The binder covered a patch of a Sphingomonadaceae DNA-binding protein where a β-strand ran beside a helical face, with aromatic and aliphatic side chains lying among charged ones. It was a minibinder of 91 residues, and it met this surface mainly through its third helix and first strand. Every structure and binding outcome described here was computed, not measured.

Target sequence: MSFVEANPGQAVFRLSMEGVEQIDASFASEAIVELVRRYRCNKGICLVDLLDPELRFNIDLAAARVNVPVAIWNGNVIEMIGGQPSQGNREALEYALKRPYARAAELADTLSLSIANASTKFKQLWEQGFLMRSESAADSGGVEFLYRRIG

Starting binder: SRKSIDEVLDEFLKAVAEVAKKSKTLEELAKGLEDLYKKYREKVKDYSNEDKSRLLAVALKAFVEPLAEMNPDKDIEIKLPGNIINITILN

Predicted complex (target, then binder):
Amino acid sequence: MSFVEANPGQAVFRLSMEGVEQIDASFASEAIVELVRRYRCNKGICLVDLLDPELRFNIDLAAARVNVPVAIWNGNVIEMIGGQPSQGNREALEYALKRPYARAAELADTLSLSIANASTKFKQLWEQGFLMRSESAADSGGVEFLYRRIG
Amino acid sequence: SRKSIDEVLDEFLKAVAEVAKKSKTLEELAKGLEDLYKKYREKVKDYSNEDKSRLLAVALKAFVEPLAEMNPDKDIEIKLPGNIINITILN
Repeated sequence: MSFVEANPGQAVFRLSMEGVEQIDASFASEAIVELVRRYRCNKGICLVDLLDPELRFNIDLAAARVNVPVAIWNGNVIEMIGGQPSQGNREALEYALKRPYARAAELADTLSLSIANASTKFKQLWEQGFLMRSESAADSGGVEFLYRRIG
Repeated sequence: SRKSIDEVLDEFLKAVAEVAKKSKTLEELAKGLEDLYKKYREKVKDYSNEDKSRLLAVALKAFVEPLAEMNPDKDIEIKLPGNIINITILN
């Protein structure tokens, strides 16, 4: 309940790729990557129904070139293409992608990390555009971050 | 004499700004943007496929900002079937 109240205003834009024609592919890829880059750390932008392998390949290449992660949903399965996390942050990202919400304390417990180390990993992933973040009132009366998938 | 695609896109962007300025609800904004794309897609029906693709790319980039500004908390799905942009407000 409290984490839902903290930051209700982070909208997610789902861009459906169903029906995008071949001739549009390179222009659409550049526009999508620019949008994701522009709204990183601000609004969630993800792709849905990206089943065309050539369009996916074009978007992946365009995003990787500028180190921008792009979230793709096919049904209820999320995948990140384009920019990739550092090796040290890969497990933290995989943990976060398996659930709707994650806190640094939960990651720390699961991976046997200090809370400070887990918090740094999630902060870096959020800064790089792999995750969304909102603030929530902690039980202790302070503020904690709630990390979520883009989607 | 036909306008260049660049001139058409400049007019389109100004029209997007006017739709955003005049719209009072998210639903009104979404409908206005859908209608605007349909209008400009018709305006460029005789232009090259590259020009039509440029209009699509510009519209995708231009629509998100006013939708995001008006909508702090609702998810939005944008679909691109054929020659239209369909904007669905979720939640």

Each mutant was made from, and compared with, the best design so far, called the template. All replacements were in the binder.

The first mutant was D75F. This loop aspartate lay against target V12 and R14, hydrogen-bonding to the backbone of the former and forming a salt bridge with the latter. Predicted affinity was about the same. Phenylalanine touched both residues without either polar interaction, and a new backbone hydrogen bond between binder K74 and target V12 may have compensated.

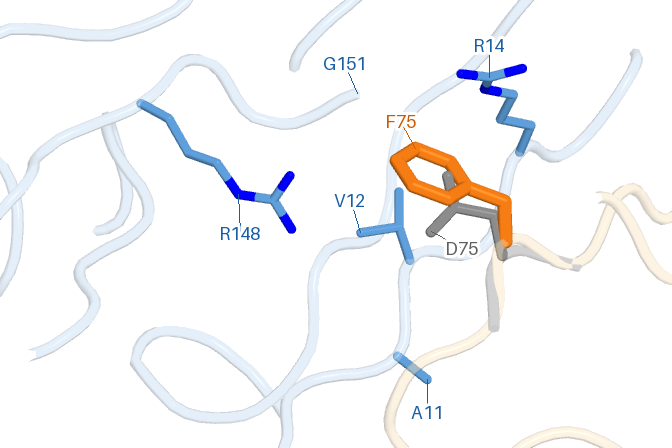
D75F, with the old side chain in gray, the new one in orange, and target residues including A11, V12 and R14 in blue. In every panel, a dashed line is a polar contact in that particular model; a bond that most other predictions lack is treated as absent in the text.

I76E changed a strand residue whose backbone paired with target V12 and R14 and whose side chain rested on target F13. The modelled interface deteriorated sharply. Glutamate found no stable contact, the binder shifted, and the salt bridge from binder K61 to target E34 was lost. A charge was probably poorly tolerated beside the aromatic ring, unsettling the strand pairing too.

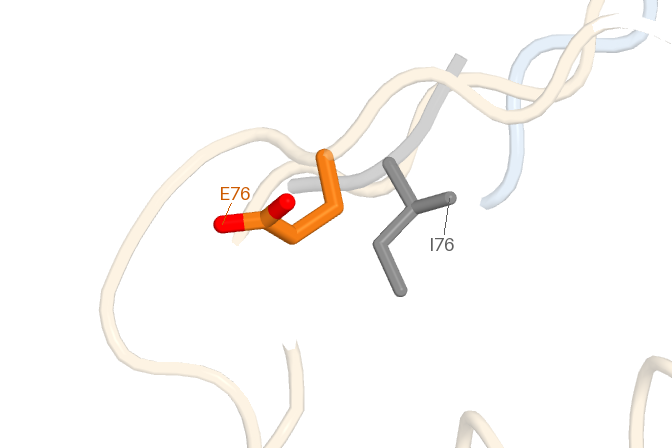
I76E, with the old binder laid onto the new pose.

P81G replaced a loop proline, just past the strand, that had no lasting contact with the target. Predicted affinity was higher, and this mutant became the template. Glycine only grazed target G19, but binder N49, A68 and N71 gained contacts with target I23, Y39 and K43, respectively. A more flexible backbone may have let the whole binder settle better.

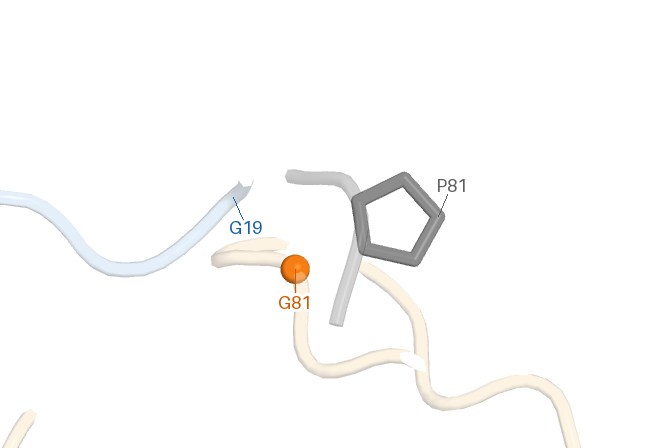
P81G and target G19.

V64Y/E77D altered a helix valine that sat against target F13, L35 and Y39, and a strand glutamate that touched target R14. By the model, this mutant was far less likely to bind. Tyrosine kept the valine's partners and reached target I45, while aspartate formed a salt bridge with R14. Binder A68 lost target Y39, so the large ring may have crowded the site, although neither replacement was tested alone.

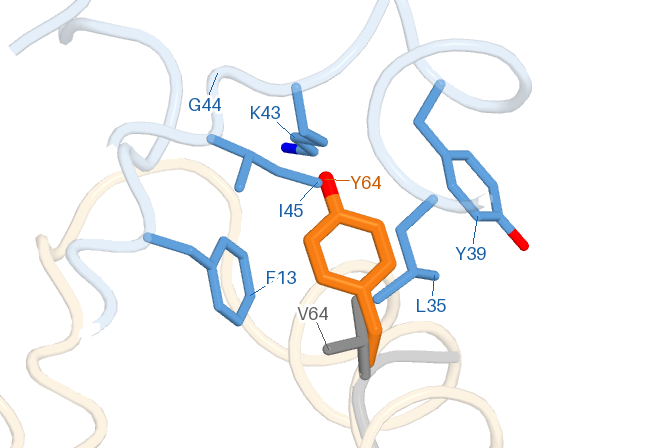
V64Y among target residues including F13, L35, Y39 and I45.

N49D put a charge on a binder helix residue that touched target I23. It was predicted to be harmless, with no gain. The aspartate made no persistent contact, which suggested that this one contributed little.

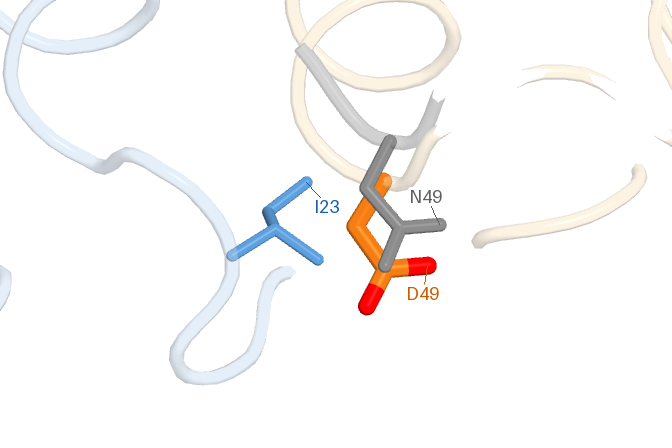
N49D and target I23.

In P72Q, the replaced loop proline had a backbone hydrogen bond to target K43. The modelled interface was about as good as before. Glutamine held no regular contact with the target, so that bond was probably dispensable.

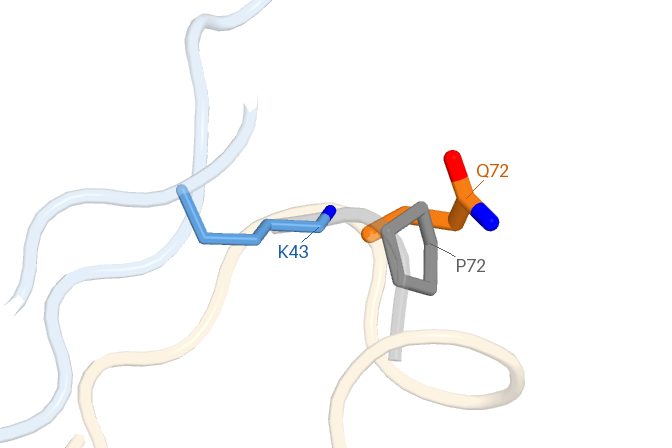
P72Q and target K43.

L60F exchanged a helix leucine that nestled against target L15 and L35. Predicted affinity was lower. Although larger, phenylalanine merely brushed L35, and binder L80 lost contact with target M17. The rigid, flat ring probably fitted this hydrophobic spot less well than a branched chain.

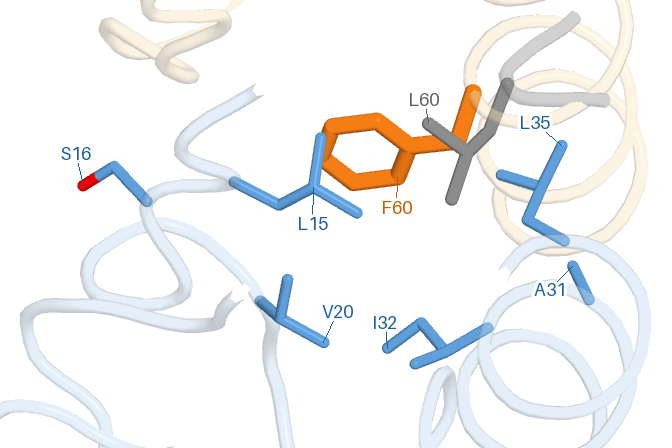
L60F with target residues including L15, I32 and L35.

I76E was then made in the template carrying P81G, where the isoleucine still paired with target V12 and R14 and leaned on F13. The replacement was predicted to be harmful. Glutamate again had no stable partner and the binder moved, with its S53 no longer resting against target D24. The repeat supported the inference that position 76 needed a nonpolar side chain.

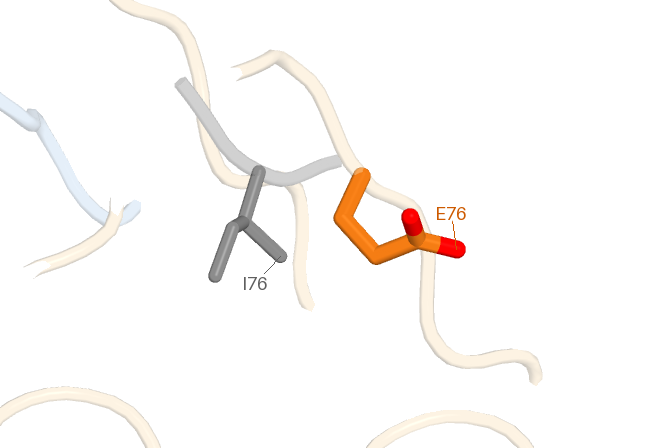
I76E in the P81G background, with the old binder superposed on the new pose.

K74V replaced a loop lysine in light contact with target A11 and V12. Predicted affinity hardly changed. Valine only skimmed A11, and contacts gained elsewhere, such as binder L90 with target R14, may have balanced those lost by binder A68 and N71.

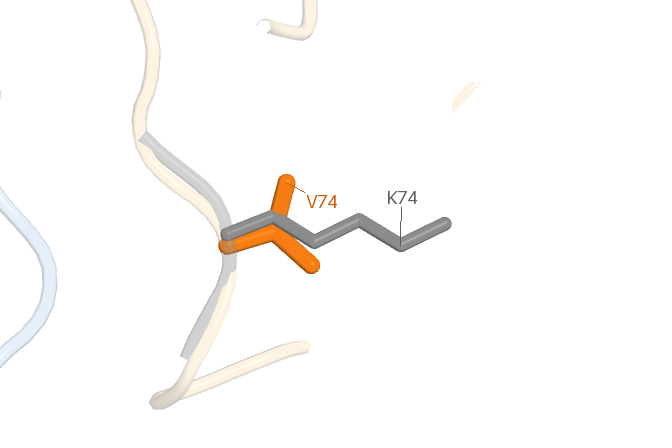
K74V in close-up.

K74I put a larger branched side chain in place of the same lysine beside target A11 and V12. By the model, binding was about as likely as for the template. Isoleucine just reached A11, apparently finding little surface to bury.

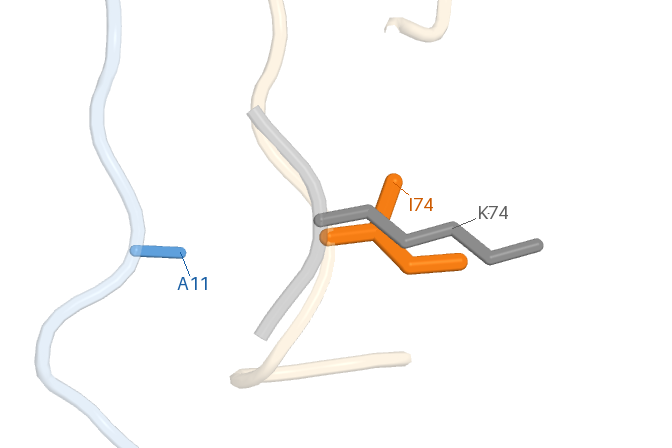
K74I and target A11.

K74Y swapped that lysine, with its glancing contacts to target A11 and V12, for an aromatic residue. The modelled interface neither improved nor deteriorated appreciably. Tyrosine also only grazed A11, suggesting that this position was too peripheral for its chemistry to matter much. The template kept lysine.

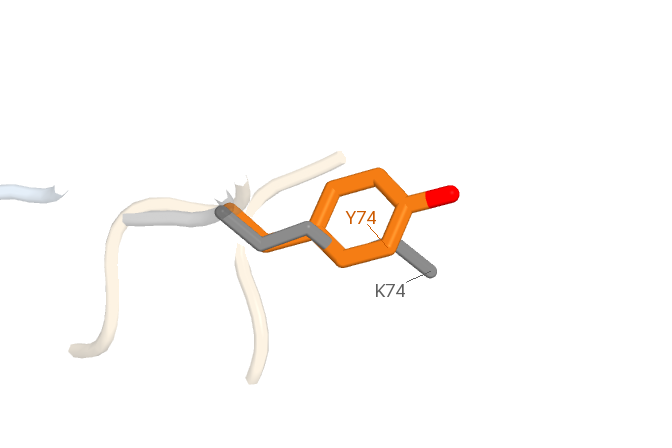
K74Y in close-up.

A68Y/I76V enlarged a helix alanine that touched target F13, Y39 and K43, and shortened the strand isoleucine lying on F13. The pair was predicted to be harmless, but was not carried forward. Tyrosine contacted target G9, A11, F13 and K43, while valine preserved both the strand pairing and the F13 contact. A smaller β-branched hydrophobic residue thus seemed adequate at position 76, at least in this combination.

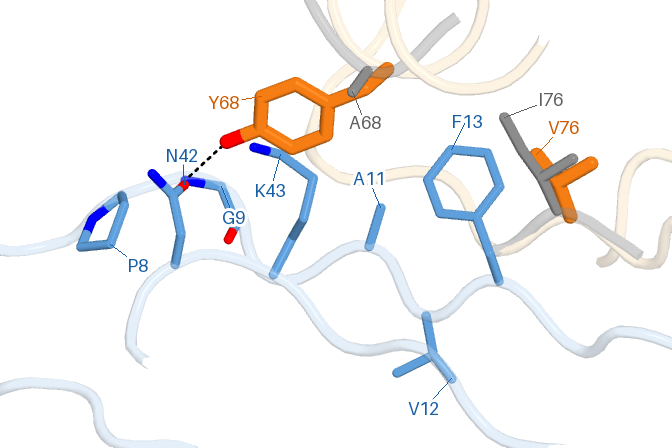
A68Y/I76V with target residues including G9, A11, V12, F13 and K43.

E50F/E65I replaced two helix glutamates, the first lying against target F27 and the second salt-bridged to target R38. The modelled interface improved, and the mutant became the template. Phenylalanine met F27 and isoleucine lay against R38, while binder L90 gained contact with target R14. Ring-to-ring contact and burial of the arginine's aliphatic stem were both plausible reasons, but the replacements were not tested separately.

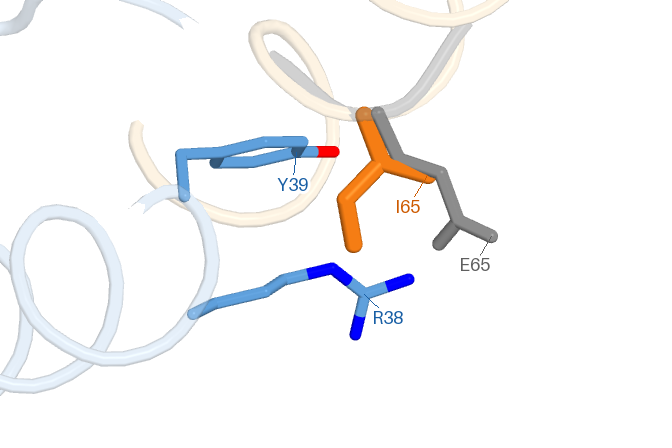
E65I with target R38 and Y39.

N71P/L80M changed a loop asparagine hydrogen-bonded to target K43, and a strand leucine that touched target M17 and V20 and paired with the backbone of S16 and G19. This mutant had lower predicted affinity. Proline made no steady contact, whereas methionine kept the leucine's interactions and added target L15. The lost hydrogen bond or a stiffer loop may have been responsible, though a cost from methionine could not be excluded.

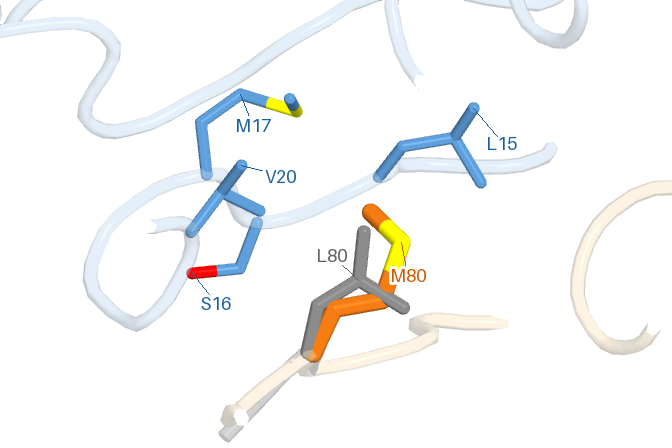
L80M with target L15, S16, M17 and V20.

R54Y/K61R replaced a helix arginine resting on target F27, and a helix lysine that touched target A31 and formed a salt bridge with E34. The model made this mutant less likely to bind. Tyrosine stayed on F27, and the new arginine kept the salt bridge but lay against target E34 and L35 instead of A31. Binder S53 lost target F27 and binder L90 lost target R14, but the contacts did not show which replacement was responsible.

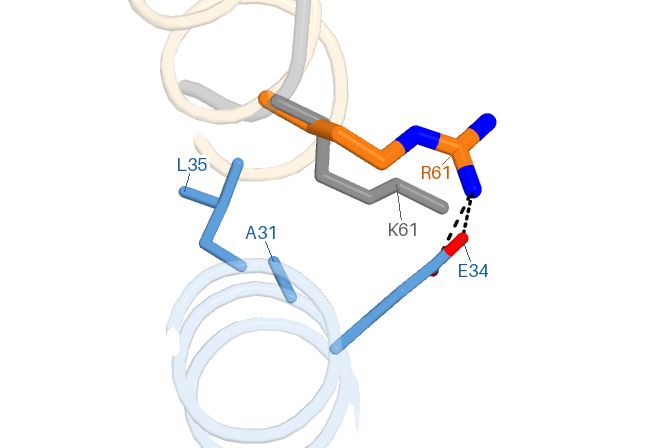
K61R with target A31, E34 and L35.

The best design overall was E50F/E65I/P81G. Its predicted affinity was far higher than that of the starting binder, and its interface was modelled with confidence.

Final binder: SRKSIDEVLDEFLKAVAEVAKKSKTLEELAKGLEDLYKKYREKVKDYSNFDKSRLLAVALKAFVIPLAEMNPDKDIEIKLGGNIINITILN

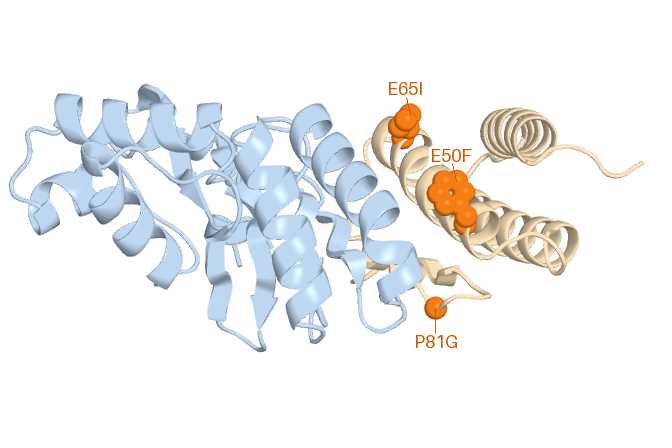
The final complex, with the target in pale blue, the binder in pale orange, and side chains that differ from the start as orange spheres.

The predictions favored a binder whose strand paired, through positions 76, 78 and 80, with the target backbone from V12 to G19. Position 76 called for a hydrophobic side chain against target F13, either isoleucine or possibly valine. On the binder helix, they favored moderately sized aliphatic residues at L60 and V64, facing target F13, L15, L35 and Y39, and the nonpolar pair F50 and I65, facing target F27 and R38. Glycine was preferred to proline at 81, and the best design kept polar links from binder S53, K61 and N71 to target D24, E34 and K43. The replacements tried at binder positions 49, 72, 74 and 75 made little difference. By the model, the changes to avoid were glutamate at 76, phenylalanine at 60, and the combinations V64Y/E77D, N71P/L80M and R54Y/K61R.